The target is glycine cleavage system H protein from Staphylococcus aureus.

Target sequence: MAVPNELKYSKEHEWVKVEGNVAIIGITEYAQSELGDIVFVELPETDDEINEGDTFGSVESVKTVSELYAPISGKVVEVNEELEDSPEFVNESPYEKAWMVKVEISDESQIEALLTAEKYSEMIGE

Starting antibody Fv, numbered sequentially along each chain: VH: EVQLVQSGAEVKKPGASVKVSCKASGYTFTSGFMHWVRQAPGQGLEWIGGILTRTGIAKYRQKFQGRVTMTADTSTSTVYMELSSLRSEDTAVYYCARDILVKIPRSSLKLPAVWGQGTLVTVSS VL: DVQVTQSPSSLSASVGDRVTITCRSSQSLKLFNGHTFLSWYLHKPGKAPQLLIYEASNRASGVPDRFSGSGSGTDFTLTISSLQPEDFATYYCMQNSQEPDTFGQGTKVEIK

Here is the predicted structure of the unmutated complex.
Amino acid sequence: MAVPNELKYSKEHEWVKVEGNVAIIGITEYAQSELGDIVFVELPETDDEINEGDTFGSVESVKTVSELYAPISGKVVEVNEELEDSPEFVNESPYEKAWMVKVEISDESQIEALLTAEKYSEMIGE
Amino acid sequence: EVQLVQSGAEVKKPGASVKVSCKASGYTFTSGFMHWVRQAPGQGLEWIGGILTRTGIAKYRQKFQGRVTMTADTSTSTVYMELSSLRSEDTAVYYCARDILVKIPRSSLKLPAVWGQGTLVTVSS
Amino acid sequence: DVQVTQSPSSLSASVGDRVTITCRSSQSLKLFNGHTFLSWYLHKPGKAPQLLIYEASNRASGVPDRFSGSGSGTDFTLTISSLQPEDFATYYCMQNSQEPDTFGQGTKVEIK
């Protein structure tokens, strides 16, 4: 189960990659493996505000509809529209092709509160 | 009232194909996943696959991959299951079933809960 | 594929009896959120299957409280506390923790 060291993680299985003042957000390889084959992804629109701990979208598999929780607060500056036509990228490439949203970070302290790869790996190995 | 009404019984020869229909009413057709499940004589229930009616994306159990095709027609609120290269072992009652969503923490579980009346498909020489 | 195996395959019982059916999974049905994806269905000849229990222990809408489910991980039980005439049927457990969805082989409950 891959857990890239350069990323930060939420307890709700979202990953965060920081590039300057922008955070890129998706779900982990662990999360997609537990959800099964993804058939639909619902995401916010550009310019939407998301708030830490609130839902920002959902993923649907054949067996569940699972909510996505914002790991940090910010304004959505980009949405991965390829996931509308190719939701299977969530299973196939969770850390690369299946990034979900890019948000302009509004509170950098929220990044510091996220889990390191080591802490996240420890949590999912329970 | 939510209803799933399936097409009538079929008798087929080995090697043929069968296309079973499942017409939905009483709910928003594009709101969910439609399952297909069969029961051969003297056997239990066997999941075949399903289709998300909103997008037409279908998933099939591996043993049926390559022989089954599921489609949805939103204009008639009907799902179809076509099974090709029929064998005597494919003799069964075929059911369509739609999900209900059961709220659980952070998710909703999709469970086949409303079922059609079944379609008997008999494969014999 | 995840296998679920029921015991017994059949049983004979009288109205008023307590009936217990077990289901064992080849692997844990507990997902990362702690929830267990095991359901129970009732099926009568000539009728569509009916959902009874979901998430191991929750009764579906309209299901009488004489039906109860328990268990976690790999071992699950359906109990009918006092069998009624309409309860003579075949019962199936089903897992949907991992694709494909799989059913147990069924337990036929017959009138004694």

All structures and binding effects here are computed, not measured, and reflect a structure prediction model's assessment of the interface.

## Variant 1

What happens with heavy S107L plus light F32Y, T36N and S97Y?

Result: The combination is predicted to be damaging, so the starting design remains the parent sequence. Heavy L107 trades a hydrogen bond to target S66 for packing on target T64. Light Y32 still rests against target H13, Y30 and E34 but loses its backbone hydrogen bond to the glutamate, which now bonds with light Y97. Heavy R106 also loses its backbone bond to target E67. No single substitution can be blamed.

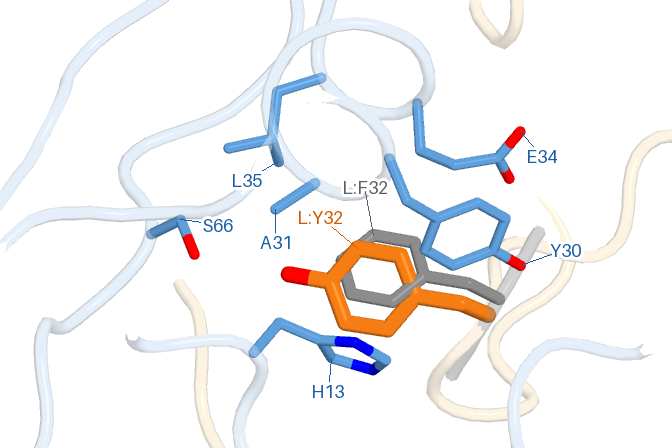
Light F32Y beside target H13, Y30 and E34, with the old side chain gray, the new one orange and target residues blue. Only one of the repeated predictions is pictured each time, with dashes for its possible hydrogen bonds; the text counts only contacts that most of the models share.

## Variant 2

How do heavy F33M and T55V fare alongside light K30R and F32L?

Result: They are predicted to be tolerated, but offer no gain and are not kept. Heavy M33 and V55 preserve packing on target V62 and F40, respectively. The smaller light L32 leaves target H13 and Y30 for T64 while holding E34, and light 30 stays out of contact. Heavy R54 gains a salt bridge to target E42 as heavy K59 loses one to target D37, perhaps an even trade.

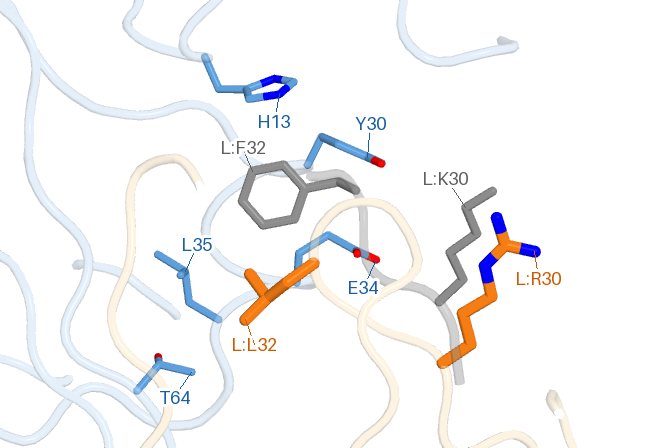
Light F32L and K30R, with target H13, Y30, E34 and T64.

## Variant 3

What follows from heavy I57L with light L31F, F37L and A60L?

Result: This set is predicted to be advantageous and becomes the parent sequence. In CDR-L1, light L31 only grazed target E34, whereas phenylalanine lies against target E34, L35 and T64. Light L37 gives up target T64, heavy L57 gives up target V39, and light 60 makes no lasting contact either way. The broader ring at light 31 plausibly outweighs those losses, although it is not tested alone.

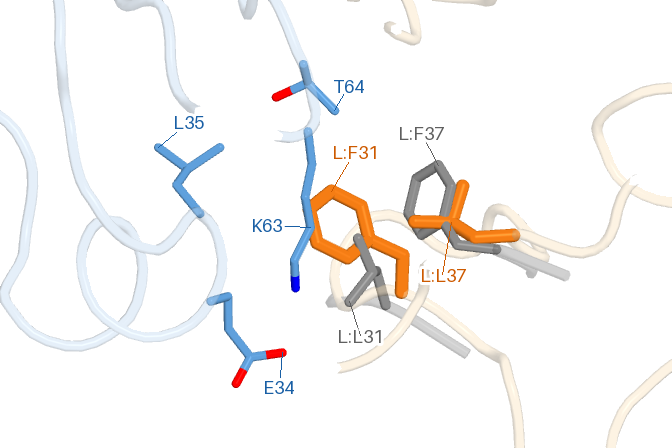
Light L31F and F37L near target E34, L35, K63 and T64.

## Variant 4

What do heavy S107L, L109D and K110W do together with light Q98E?

Result: The variant is predicted to be tolerated and is not adopted. The binder shifts position, and none of the new residues engages the target firmly. Heavy 110 loses its salt bridge to target E60 and hydrogen bonds to target S61 and K63, and heavy 107 loses its bond to target S66. New contacts from heavy L52 to target D37 and heavy R54 to target D85 and P87 may compensate.

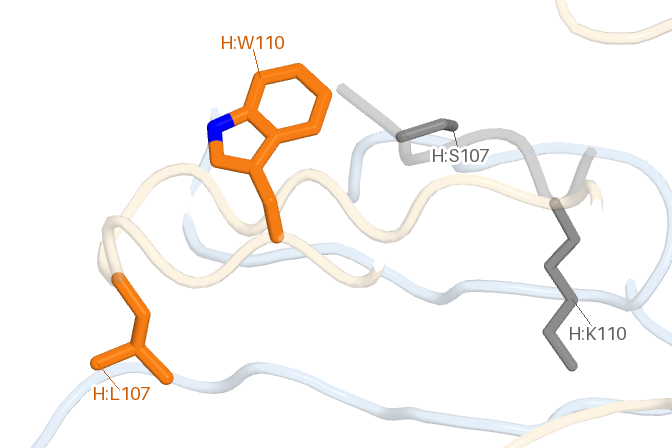
Heavy K110W and S107L, with the old binder laid onto the new pose.

## Variant 5

What does heavy S107L do alone?

Result: Leucine is predicted to be tolerated, leaving the parent sequence unchanged. Serine's hydrogen bond to target S66 gives way to packing on target T64 and S66. Neighbouring heavy R106 loses its backbone bond to target E67 and its contact with target Y69, but bonds to the backbone of target K11. Gains and losses appear to cancel.

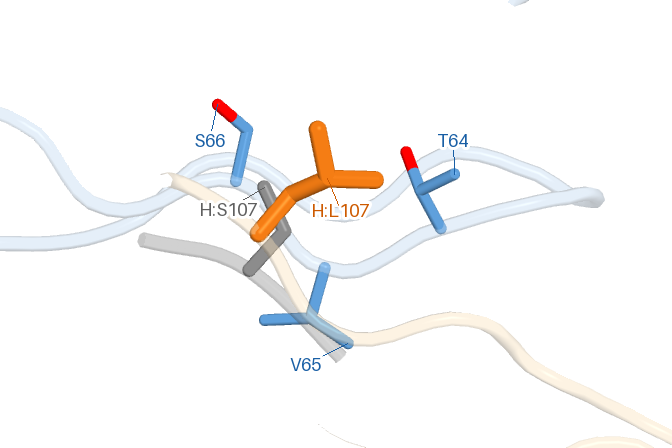
Heavy S107L beside target T64, V65 and S66.

## Variant 6

How does the design respond to heavy K59N, R106F and S108V with light F32K?

Result: These are predicted to be severely damaging and are discarded. In the parent sequence, heavy K59 and R106 pair with target D37 and E12, heavy S108 bonds to the backbone of target V65, and light F32 covers target H13, Y30, E34 and L35. The variant cannot be placed reliably, so its contacts are unknown. Removing two salt bridges while putting a charge into a packing site is a plausible cause.

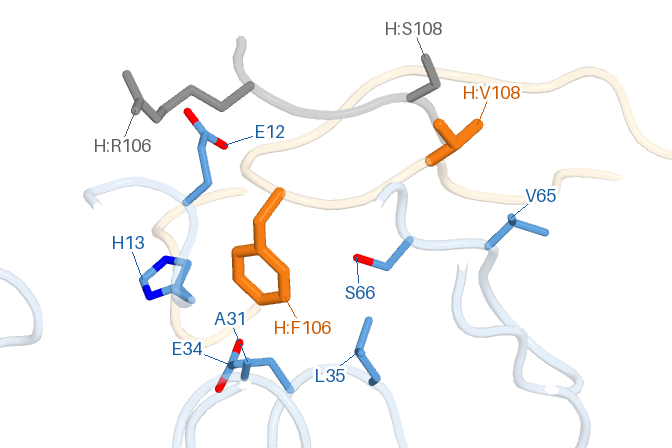
Heavy R106F and S108V with target E12, H13, V65 and S66, the old binder overlaid on the new pose.

## Variant 7

What is the effect of heavy K59N by itself?

Result: It is predicted to be damaging, so lysine stays. This CDR-H2 lysine forms a salt bridge with target D37 and leans on target V62, while the shorter, neutral asparagine holds neither. Heavy R106 also loses its salt bridge to target E12, and light F32 slips off target Y30 and E34. Reach, charge or both probably matter here.

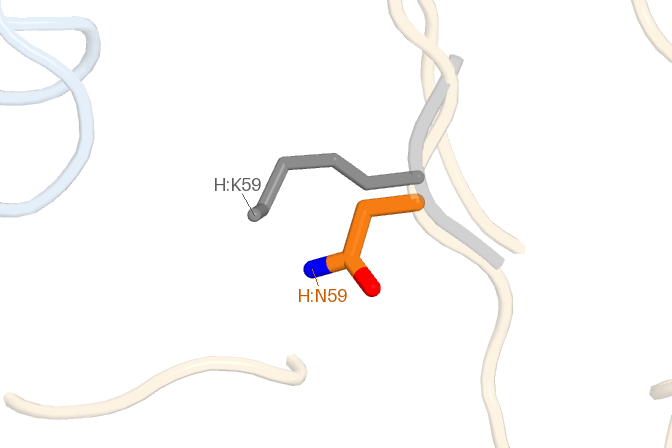
Heavy K59N, with the old binder superimposed on the new pose.

## Variant 8

What comes of heavy R106K, S108T and K110V plus light F32L?

Result: Predicted to be damaging, this group is dropped. Heavy V110 retains the backbone bond to target K63 but cannot reproduce lysine's salt bridge to target E60 or hydrogen bond to target S61. Heavy K106 still pairs with target E12 but loses target E67 and Y69. Heavy T108 and light L32 preserve their predecessors' contacts, so suspicion falls on the other two substitutions.

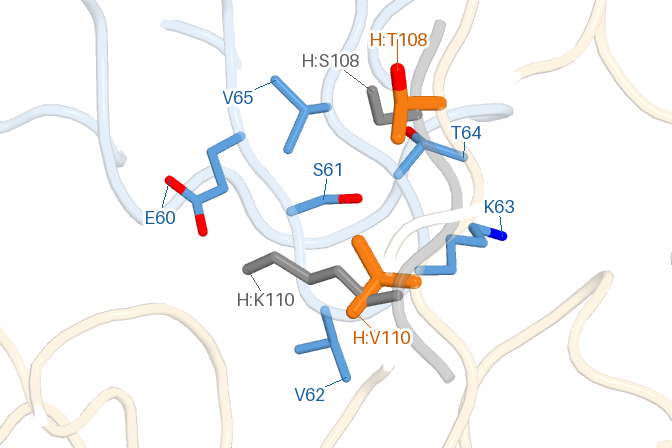
Heavy K110V and S108T along target E60 through V65.

## Variant 9

How do heavy S108W and light S97L affect the interface?

Result: The pair is predicted to be slightly advantageous and enters the parent sequence. Both positions keep their backbone hydrogen bonds, heavy 108 to target V65 and light 97 to target K63, since these need no particular side chain. Tryptophan adds packing against target V65. That nonpolar contact may explain the small gain, though neither substitution is isolated.

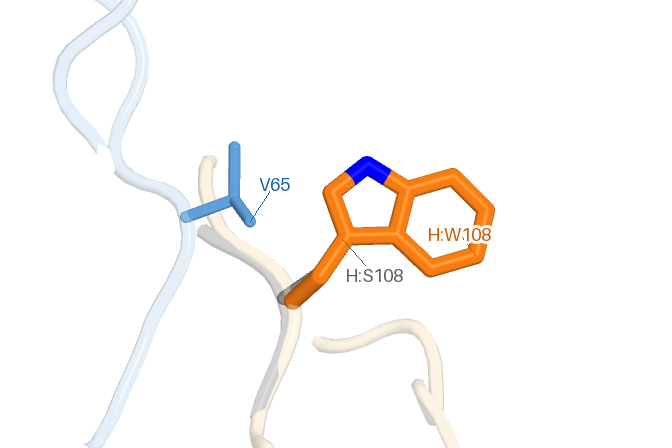
Heavy S108W next to target V65.

## Variant 10

What does heavy S107L do in this new parent sequence?

Result: Here it is predicted to be damaging, and serine is retained. Serine only brushes target V65 and S66, while leucine settles on target T64. Heavy R106 again loses target E67 and Y69, and light F32 now leaves target H13. The same substitution was tolerated earlier, so its cost seems to depend on context, possibly the bulky heavy W108 next door.

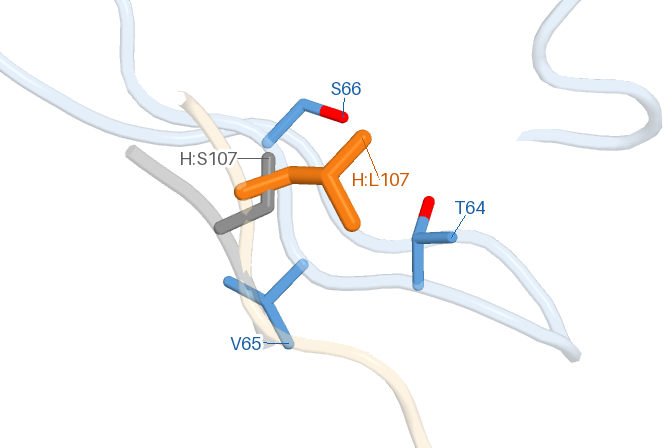
Heavy S107L with target T64, V65 and S66.

## Variant 11

What happens when heavy R106K is paired with light F32L?

Result: Together they are predicted to be damaging and are not carried forward. Heavy K106 maintains arginine's contacts with target E12, E67 and Y69. Light L32 covers less than phenylalanine, keeping target H13, Y30 and E34 but losing A31 and L35. Elsewhere, heavy K103 loses its salt bridge to target E67 and heavy W108 its packing on target V65. Any of these losses could contribute.

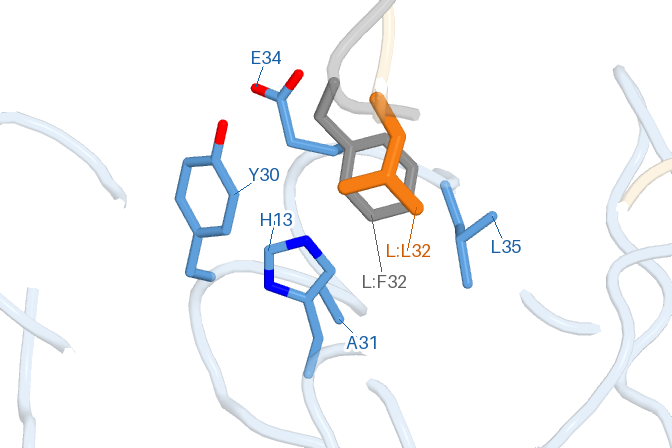
Light F32L near target H13, Y30, A31, E34 and L35.

## Variant 12

How does heavy K110W fare on its own?

Result: Tryptophan is predicted to be damaging, so the parent sequence stands. It spreads over target E60 and V62 through V65 and keeps the hydrogen bonds to target S61 and K63, but the salt bridge to target E60 disappears. Heavy R106 also loses its bonds to target E12 and E67. In this pose, unlike the shifted one of variant 4, new contacts apparently fail to repay the lost charge pairing.

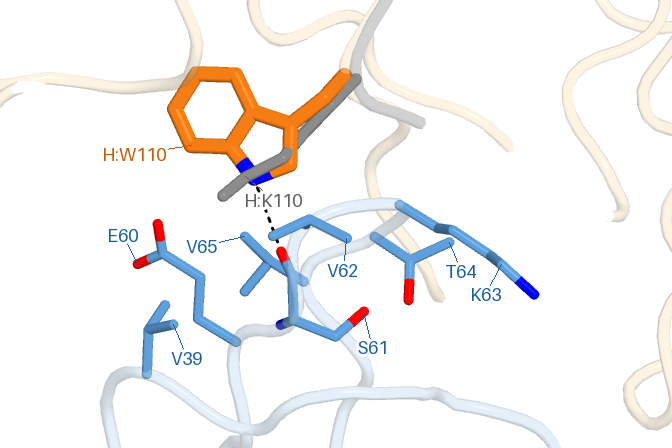
Heavy K110W beside target V39 and E60 through V65.

## Variant 13

What do heavy G32Y and F33M bring with light F32L and D101Y?

Result: The set is predicted to be advantageous, and all four join the parent sequence. In CDR-L3, light D101 had no stable contact, whereas tyrosine packs against target V62 and hydrogen bonds to its backbone. Heavy M33 stays on target V62, heavy 32 remains out of contact, and light L32 narrows its coverage to target Y30 and E34. Heavy L52 and T55 pick up target F40. Light Y101 is a likely contributor, also removing a negative charge near an acidic target, but the credit belongs to the group.

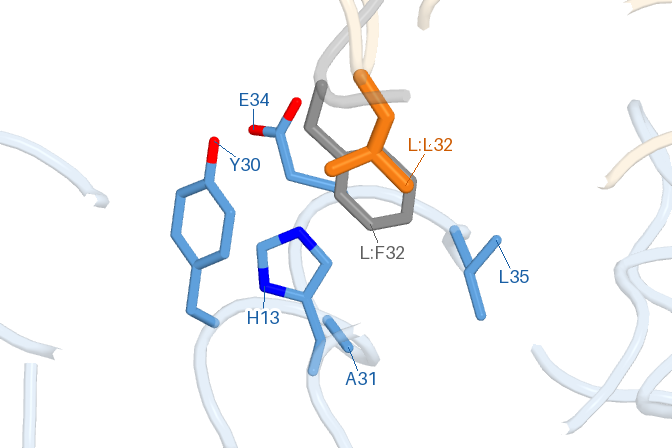
Light F32L with target H13, Y30, A31, E34 and L35.

## Variant 14

What is the effect of heavy R106K alone?

Result: Lysine is predicted to be slightly advantageous and is carried forward. Like arginine, it forms a salt bridge with target E12, lies against target E12 and Y69, and pairs its backbone with target E67. These unchanged contacts do not explain the gain. Its presence in two damaging combinations shows how little a group reveals about each member.

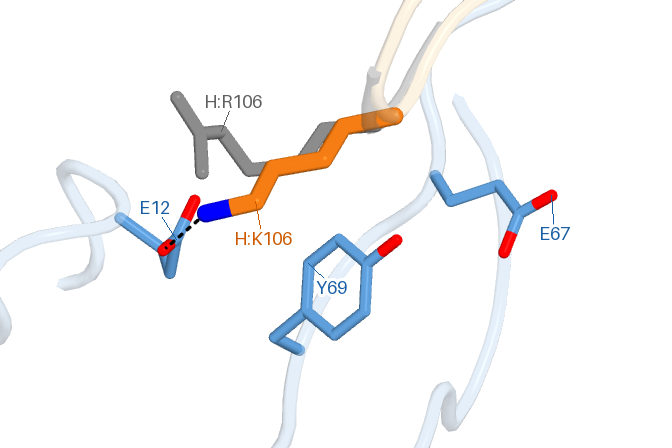
Heavy R106K beside target E12, E67 and Y69.

## Variant 15

What follows from heavy A58I and light K30R?

Result: This pair is predicted to be damaging and is set aside. Neither position touches the target steadily, before or after. However, heavy L52 and T55 lose target F40 and heavy K59 loses target V39, even as light L32 gains target H13 and L35. The larger, branched isoleucine may disturb CDR-H2 indirectly, especially as light K30R appeared in a tolerated variant.

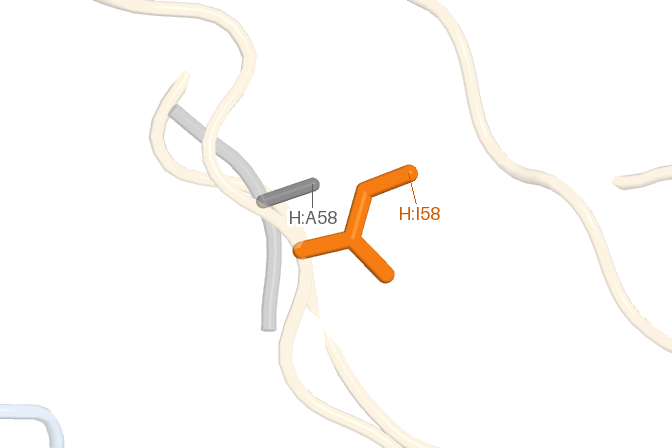
Close-up of heavy A58I.

## Variant 16

How does the design respond to heavy R54Y, W108S and K110Y with light L32D?

Result: The combination is predicted to be severely damaging and is rejected. No dependable pose emerges, so only the old contacts offer clues. Heavy R54 and K110 both formed salt bridges with target E60, which tyrosine cannot do. Serine removes the heavy W108 ring from target V65, and light D32 puts an acid where leucine met target Y30 and E34, possibly causing repulsion.

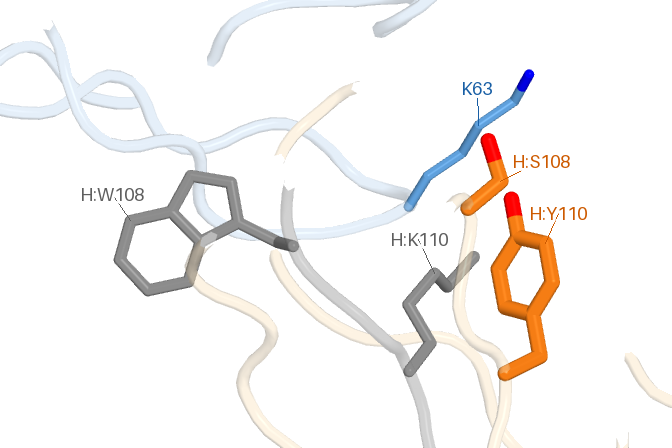
Heavy K110Y and W108S with target K63, the old binder overlaid on the new pose.

## Variant 17

What does heavy L109F do?

Result: The substitution is predicted to be damaging, and leucine stays. Either side chain only skims target K63 and T64, so the ring adds no firm contact. Meanwhile, light F31 loses target E34 and light L32 loses target Y30, suggesting that extra bulk here in CDR-H3 unsettles CDR-L1.

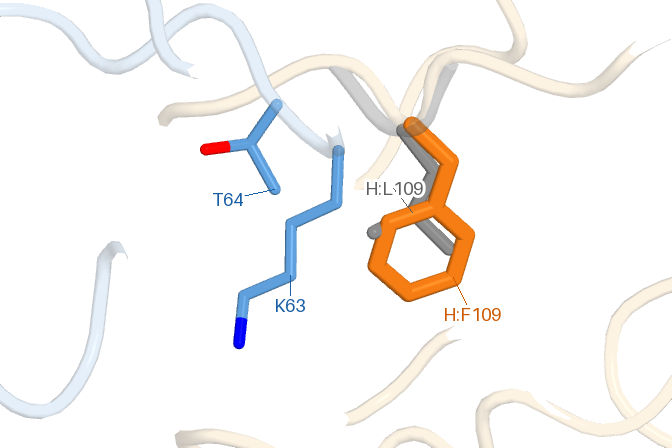
Heavy L109F near target K63 and T64.

## Variant 18

What happens with light N96T?

Result: Threonine is predicted to be tolerated, with no benefit to carry forward. Like asparagine, it makes only glancing contact with target K63. Light Y101 gains a hydrogen bond to the backbone of target K63 while heavy L52 loses target F40, apparently with little net effect.

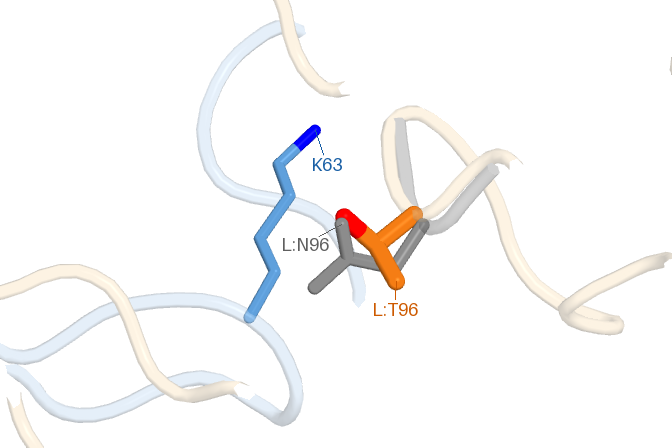
Light N96T next to target K63.

## What the target wants

The best design is variant 14, predicted to bind far better than the start. It carries heavy G32Y, F33M, I57L, R106K and S108W, with light L31F, F32L, F37L, A60L, S97L and D101Y.

Final sequence: VH: EVQLVQSGAEVKKPGASVKVSCKASGYTFTSYMMHWVRQAPGQGLEWIGGILTRTGLAKYRQKFQGRVTMTADTSTSTVYMELSSLRSEDTAVYYCARDILVKIPKSWLKLPAVWGQGTLVTVSS VL: DVQVTQSPSSLSASVGDRVTITCRSSQSLKFLNGHTLLSWYLHKPGKAPQLLIYEASNRLSGVPDRFSGSGSGTDFTLTISSLQPEDFATYYCMQNLQEPYTFGQGTKVEIK

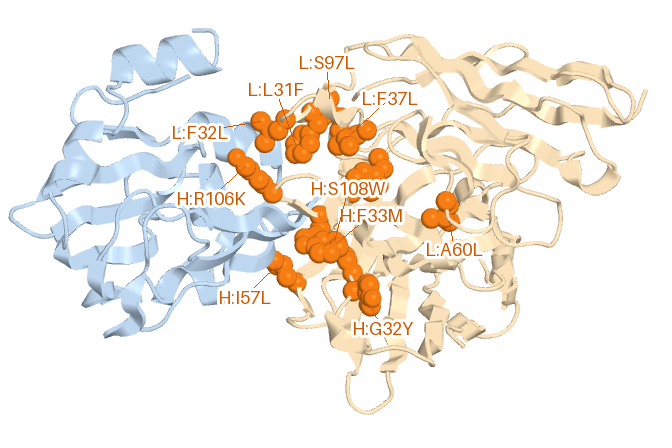
The final complex, with the target pale blue, the binder pale orange and side chains that differ from the start as orange spheres.

The predictions favor a CDR-H3 that pairs its backbone with target K63, V65 and E67 through heavy 110, 108 and 106. Around it, they favor long, positive side chains facing the target's acids: heavy K106 at target E12, heavy K110 and R54 at target E60, and heavy K59 near target D37.

They also favor nonpolar packing, with heavy M33 on target V62, CDR-H2 on target V39 and F40, and light L32 on target Y30 and E34. Each advantageous combination brings a new aromatic contact: light F31 at target L35 and T64, heavy W108 at target V65, or light Y101 at target V62, although none is introduced alone.

The predictions generally disfavor neutralizing the positive residues, and both combinations that place a charge at light 32 fare very poorly. Added bulk at heavy 107, 109 and possibly 58 is also risky, because it can cost contacts elsewhere in the interface.